# Designing a minibinder for an ArsR-type helix-turn-helix protein

The binder covers a helical surface, and the strands and loops beside it, on an HTH ArsR-type domain-containing protein from unclassified Deltaproteobacteria. Every structure and binding effect here is computed rather than measured.

Target sequence, possibly one domain of the protein: MSDEICAPNEEKLSHDVAASTVFAAATLFRALADPGRLETLLLLRQREVCVGDLAVALDEKVSTVSQRLRWLRSDGLVDRQRRGKHVYYRFADAHVEALMEIALEHVSEERGHNDVAAQEAYDA

Starting minibinder, 88 residues: MRHWSRRQRRRARAALLAAVDAVLARGGDPEGFRRAVRLARRAPPEIARFLERAYRRWRRGEMSDDEEEALVDRILDIVDELDRLDRQ

Folding the sequences together gives this model.
């Protein structure tokens, strides 16, 4: 009568995702799991930006930001375009931008929700 | 670059990044690039020759915008390789 499985007569658990897809998704999340990379990407939300302006905004050497942009480009997160005499950086595609925006929105909602819940518990 | 010591690789890296900073500075930074060439004198001779040739062409206005971009890309390719070798 006692069983080691909570629902022995139900369909077994599985996911329908190829291992290569799981690995690629994990790699993408790992590439985003760096505050410096996130801060650089946040500056690209409004417009494409040249490396010099990024370096000023981040208070970093141009060479440091250039190296980060190479890594971001190699990871498929940004593209660059020449416009006249300058090279500008932007998000590689709308999915990367949307992913970052969703993550930021989530932590902002979670913080607001947690603040309300904490105040309610305190008052109770 | 595999045959270089870790110290030689660090010296090369410092000179190469200083050159990038100089090329990409607003309006260019000839004094900064000259400092990079001086730093390169303590780096392996291949790096010293490379930066000295690049400095002369760049200083004389003999580089197009495309050639400047290619120079920066080549420098950063070398730096990436140096960083990879130092992680091993």
């Amino acid at each position: 009568m006692s069983d080691e499985i909570c629902a022995p007569n139900e369909e077994k658990l599985s996911h329908d995702v190829a291992a290569s897809t799981v690995f690629a998704a994990a790699t993408l999340f790992r590439a985003l799991a760096d505050p410096g990379r996130l801060e650089t990407l946040l500056l690209l939300r409004q417009r494409e930006v040249c490396v010099g302006d990024l370096a000023v905004a981040l208070d970093e050497k141009v060479s440091t930001v250039s190296q980060r942009l190479r890594w971001l480009r190699s990871d498929g997160l940004v593209d660059r375009q020449r416009r006249g005499k300058h090279v500008y950086y932007r998000f590689a595609d709308a999915h990367v931008e949307a992913l970052m925006e969703i993550a930021l929105e989530h932590v902002s909602e979670e913080r607001g929700h947690n603040d309300v819940a904490a105040q309610e518990a305190y008052d109770a | 670059m595999r045959h270089w010591s870790r110290r030689q690789r660090r010296r090369a890296r410092a000179a190469l990044l200083a050159a990038v900073d100089a090329v990409l500075a607003r309006g260019g930074d000839p004094e900064g690039f000259r400092r990079a060439v001086r730093l390169a004198r303590r780096a392996p001779p291949e790096i010293a020759r490379f930066l000295e040739r690049a400095y002369r062409r760049w200083r004389r206005g003999e580089m197009s915008d495309d050639e400047e971009e290619a120079l920066v890309d080549r420098i950063l390719d070398i730096v990436d390789e140096l960083d990879r070798l130092d992680r091993q």

At the start, binder helix 1 lies against target Val62 and Ser63, while helix 4 runs past target Ser66, Gln67, Arg70, Trp71, Arg80 and Arg82. Each design makes substitutions in the current lead, the best binder so far, and is compared with it.

## 1. L24V

How does L24V stack up against the starting binder?

Prediction: Behind it. Binder Leu24, in helix 1, rests against target Val62. Valine is shorter and may not reach this hydrophobic partner, though the variant's placement is too uncertain to tell.

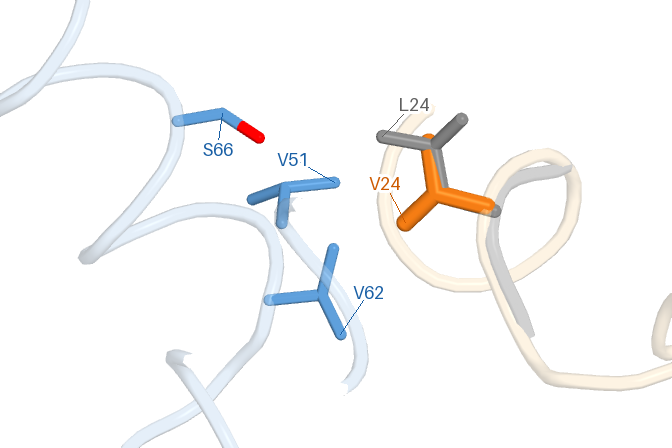
L24V overlaid on the earlier pose near target Val51, Val62 and Ser66, with the old side chain gray, the new one orange and target residues blue. Only one of the repeated predictions is pictured each time, with dashes for its possible hydrogen bonds; the text counts only contacts that most of the models share.

## 2. V20A, E69D, R74L

Would V20A, E69D and R74L together hurt binding?

Prediction: Yes, it weakens. Binder Val20 touches target Ser63, binder Glu69 forms salt bridges with target Arg80 and Arg82, and binder Arg74 has no lasting contact. Shortening the first two could loosen both helices, but no reliable pose emerges and no substitution can be singled out.

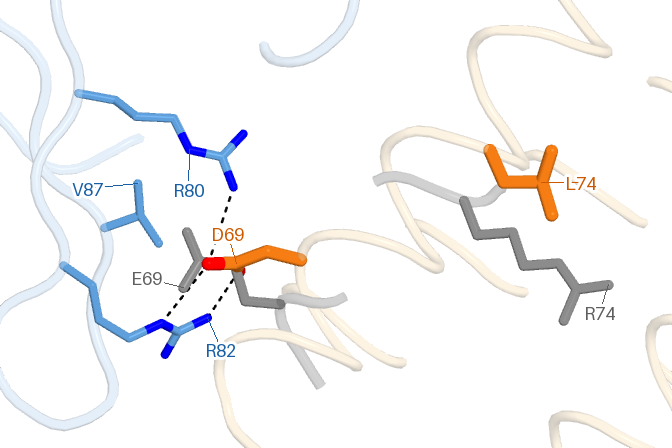
E69D and R74L, with target Arg80, Arg82 and Val87.

## 3. E69W, D73F, D77K

Would I regret ordering E69W with D73F and D77K?

Prediction: Probably; binding gets worse. These helix 4 acids pair with target arginines: Glu69 with Arg80 and Arg82, Asp73 with Arg80, and Asp77 with Arg70. Aromatic rings cannot form salt bridges and lysine brings a like charge, which plausibly explains why the variant finds no dependable position.

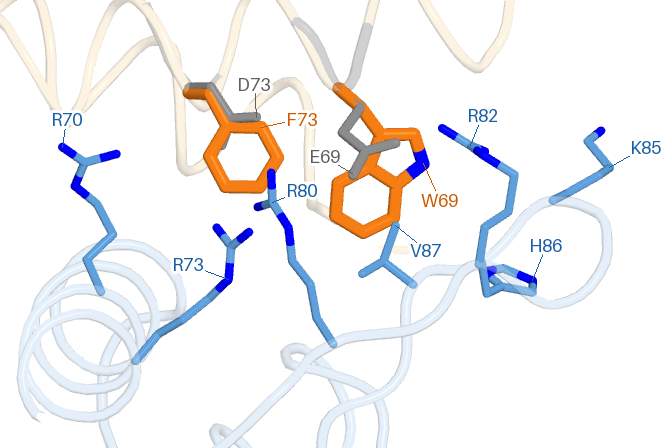
E69W and D73F overlaid on the earlier pose, with target residues including Arg70, Arg80 and Arg82.

## 4. E69A

Where does E69A stand against the current lead?

Prediction: Behind it. Alanine removes the carboxylate that links binder position 69 to target Arg80 and Arg82. The new pose is uncertain, but this lone substitution suggests that those salt bridges matter.

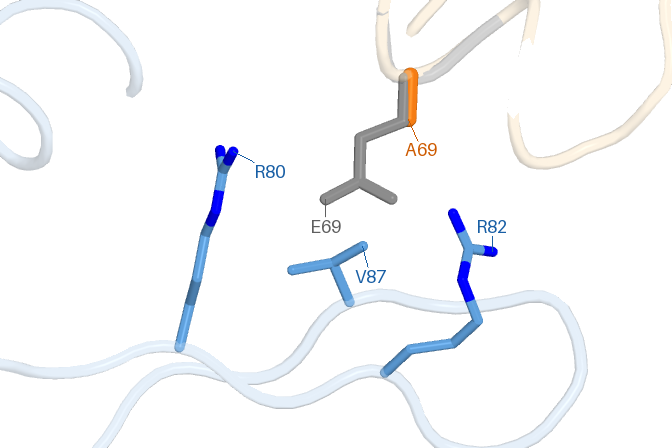
E69A overlaid on the earlier pose, with target Arg80, Arg82 and Val87.

## 5. D77N

Would D77N hurt how the binder sticks?

Prediction: Yes, it should. Binder Asp77 lies against target Arg70 and forms a salt bridge with it. Asparagine is similar in size but neutral, so lost charge is the likely cause, although the variant cannot be placed reliably.

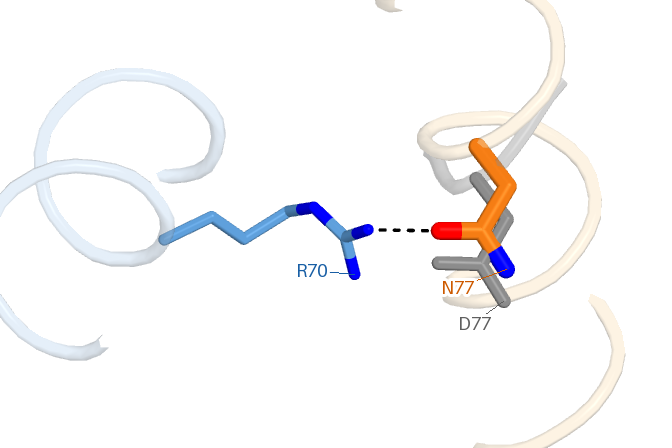
D77N, with target Arg70.

## 6. L17F, D21G, D83S

Is combining L17F, D21G and D83S a choice I would regret?

Prediction: Probably; binding declines. Binder Leu17 touches target Ser63, binder Asp21 hydrogen-bonds to that serine's side chain and backbone, and binder Asp83 hydrogen-bonds to target Gln67. Glycine gives up Asp21's carboxylate and may destabilize helix 1, but without a trustworthy pose, any of the three could be responsible.

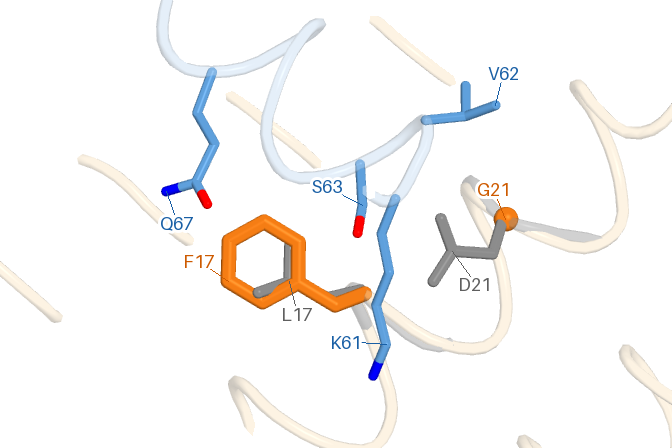
L17F and D21G overlaid on the earlier pose, with target Lys61, Val62, Ser63 and Gln67.

## 7. D21I, E69D, D73Y

How do D21I, E69D and D73Y together compare with the current lead?

Prediction: They fall behind. On the binder, Ile21 cannot copy aspartate's hydrogen bonds to target Ser63, Asp69 has less reach toward target Arg80 and Arg82, and Tyr73 lacks the charge that paired with Arg80. Each might contribute, and the resulting arrangement is unclear.

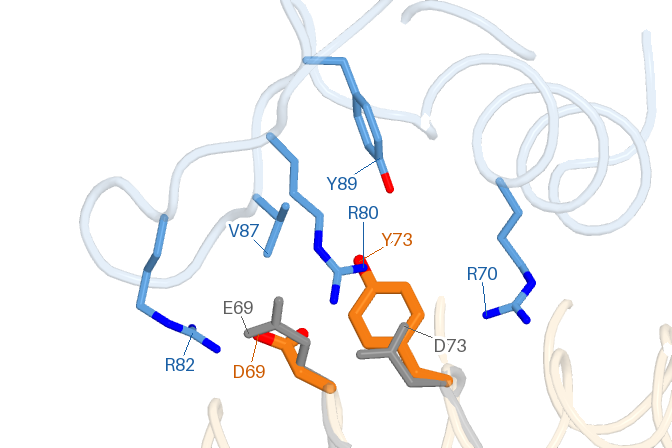
E69D and D73Y overlaid on the earlier pose, with target residues including Arg70, Arg80 and Arg82.

## 8. D21E

Would D21E weaken the binder's hold?

Prediction: Yes. Glutamate keeps binder Asp21's charge but extends it by one carbon, and no convincing pose results. The hydrogen bonds to target Ser63 probably need the carboxylate at aspartate's distance from the helix.

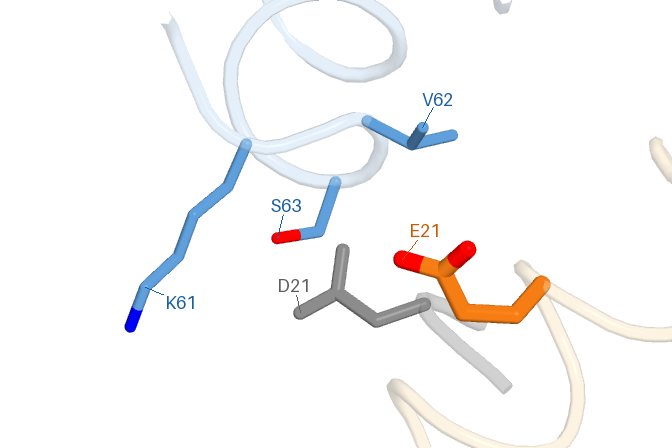
D21E, with target Lys61, Val62 and Ser63.

## 9. V20I

Would I regret ordering V20I?

Prediction: No, binding improves, and this becomes the current lead. Binder Ile20 sits against target Ser63 as valine did, perhaps filling the space more fully with its extra carbon. Binder Arg26, in a loop, also gains a salt bridge with target Asp53, so the benefit may be partly indirect.

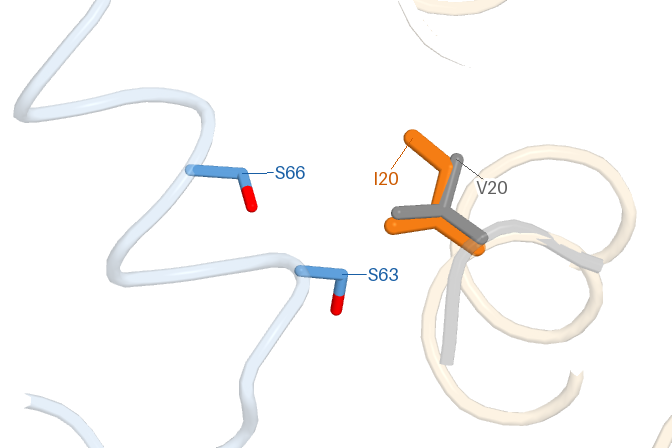
V20I, with target Ser63 and Ser66.

## 10. D65S

How does D65S stack up against the current lead?

Prediction: Ahead of it, so Ser65 is carried forward with Ile20. In the V20I design, binder Asp65 in helix 4 makes a backbone hydrogen bond to target Arg82 and touches target Lys85. Serine keeps only the hydrogen bond, so the contacts do not explain the gain.

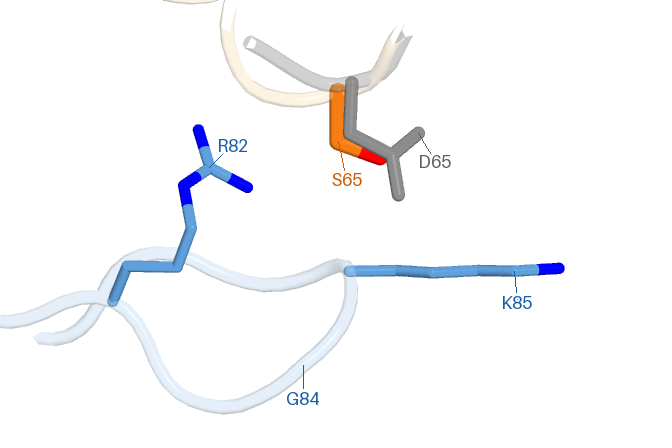
D65S, with target Arg82, Gly84 and Lys85.

## 11. I20V, D66Y, L76W

Would I20V, D66Y and L76W together hurt binding?

Prediction: No, they should help, and all three enter the current lead. Binder Leu76 lay against target Ser66, Gln67 and Arg70. The larger tryptophan keeps those contacts, reaches target Ser63 and hydrogen-bonds to Ser66. Binder Tyr66 rests against target Arg82 in place of aspartate's salt bridge, and the restored Val20 still touches Ser63.

Elsewhere, binder Leu24 reaches target Val51 and binder Ser65 adds a hydrogen bond to Arg82, while binder Leu17 leaves Ser63. Broader aromatic contact may account for the gain, but this design cannot divide the credit.

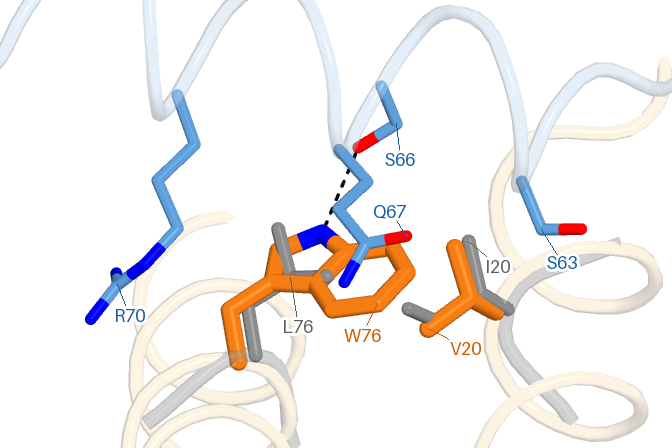
L76W and I20V, with target Ser63, Ser66, Gln67 and Arg70.

## 12. V23L

Is V23L something I would regret ordering?

Prediction: Not really; binding is about the same, and the current lead stays. Neither valine nor leucine at this helix 1 position keeps contact with the target, so the added bulk probably has little to act on.

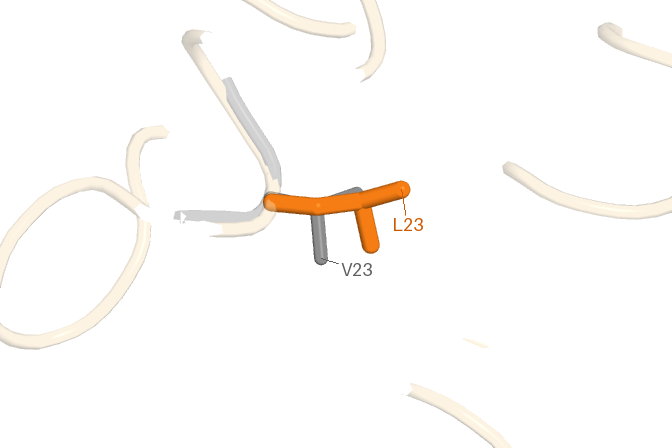
V23L, with no target residue close enough to be drawn.

## 13. V79L

Where does V79L stand against the current lead?

Prediction: Far behind it. Binder Val79, in helix 4, only grazes target Gln67, and leucine makes no lasting contact. Binder Asp21 no longer nestles against target Ser63, and binder Ser65 loses its backbone hydrogen bond to target Arg82, although binder Arg26 newly touches target Gly52. These distant changes suggest that leucine shifts how the helices sit.

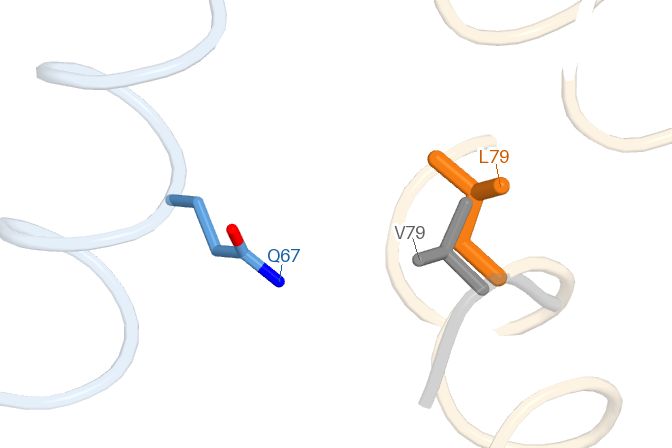
V79L, with target Gln67.

## 14. D21V

Would D21V hurt how the binder sticks?

Prediction: Yes, greatly, and the pose becomes unreliable. Valine's side chain cannot make binder Asp21's hydrogen bonds to target Ser63. Together with the glutamate result, this suggests that the site needs both polar chemistry and the proper length.

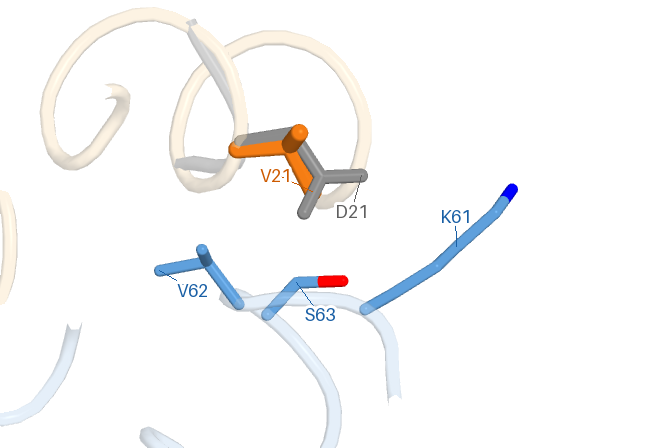
D21V overlaid on the earlier pose, with target Lys61, Val62 and Ser63.

## 15. W76Y

Would I regret choosing W76Y?

Prediction: Very likely; binding gets much worse. Binder Tyr76 still lies against target Ser66, Gln67 and Arg70, and it hydrogen-bonds to the backbone of target Ser63 and Gln67. However, it loses tryptophan's close fit against Ser63 and its hydrogen bond to Ser66. The broader indole ring apparently suits this surface better.

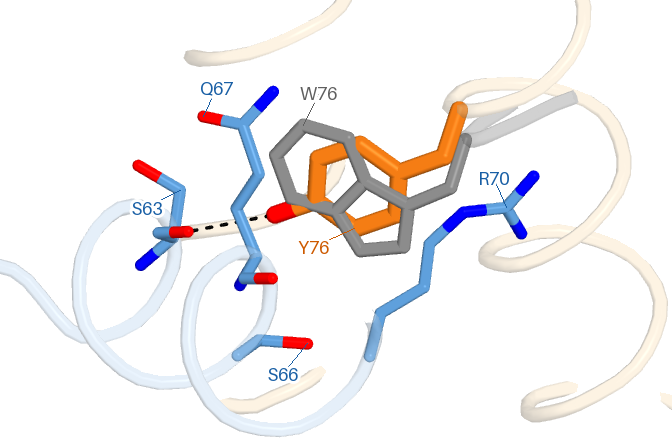
W76Y, with target Ser63, Ser66, Gln67 and Arg70.

## 16. V20A, R26N, W76L

How do V20A, R26N and W76L together compare with the current lead?

Prediction: They fall far behind, with no dependable pose. On the binder, Ala20 offers less surface to target Ser63, neutral Asn26 cannot keep the salt bridge to target Asp53, and Leu76 lacks the ring that hydrogen-bonded to target Ser66. Their separate effects are unknown.

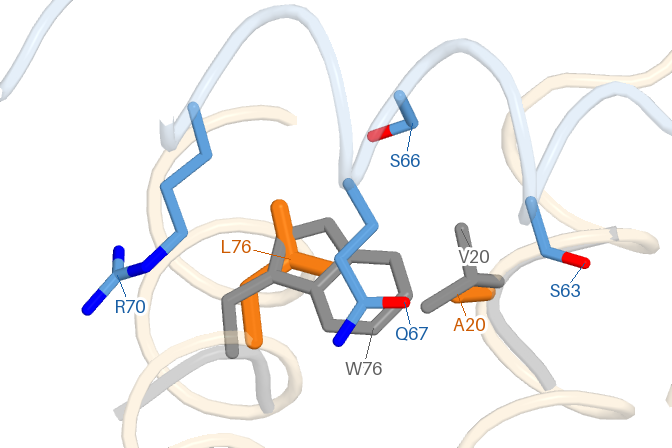
W76L and V20A overlaid on the earlier pose, with target Ser63, Ser66, Gln67 and Arg70.

## Which design is best overall?

Design 11 is predicted to bind far better than the start, and its interface is modelled with confidence. It carries D65S, D66Y and L76W, with position 20 back at valine.

Final sequence: MRHWSRRQRRRARAALLAAVDAVLARGGDPEGFRRAVRLARRAPPEIARFLERAYRRWRRGEMSSYEEEALVDRIWDIVDELDRLDRQ

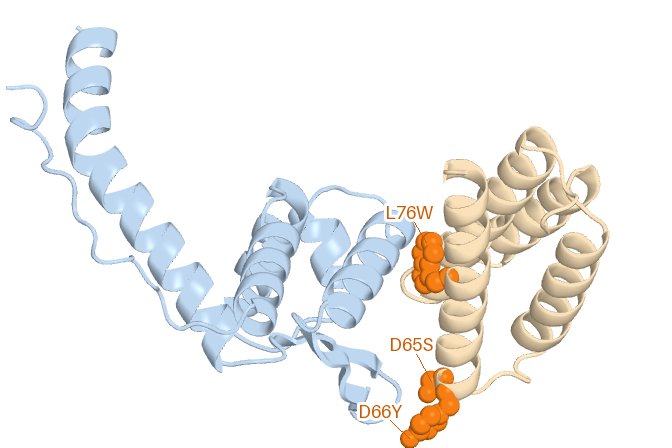
The final complex, with the target pale blue, the binder pale orange and side chains that differ from the start as orange spheres.

## What does this target want from a binder?

On binder helix 1, the predictions favor aspartate at 21 to hydrogen-bond with target Ser63, and leucine at 24 against target Val51 and Val62. Position 20 suits a branched hydrophobic side chain, with isoleucine ahead of valine in the only direct comparison. Nearby, binder Arg26 pairs with target Asp53, though it is never changed alone.

On helix 4, they favor acids facing the target's arginines: Glu69 for Arg80 and Arg82, and Asp77 for Arg70. Binder Asp73 and Asp80 also pair with Arg80 and Arg70 respectively, without individual tests. Not every position near an arginine needs an acid, since the best design sets Ser65 and Tyr66 beside target Arg82. Binder position 76 favors tryptophan, spanning target Ser63, Ser66, Gln67 and Arg70.

The predictions argue against removing the binder's charge at 69 or 77, lengthening Asp21 or making it hydrophobic, shortening Leu24, and using tyrosine at 76. They also disfavor leucine at 79, even though that position makes little contact with the target.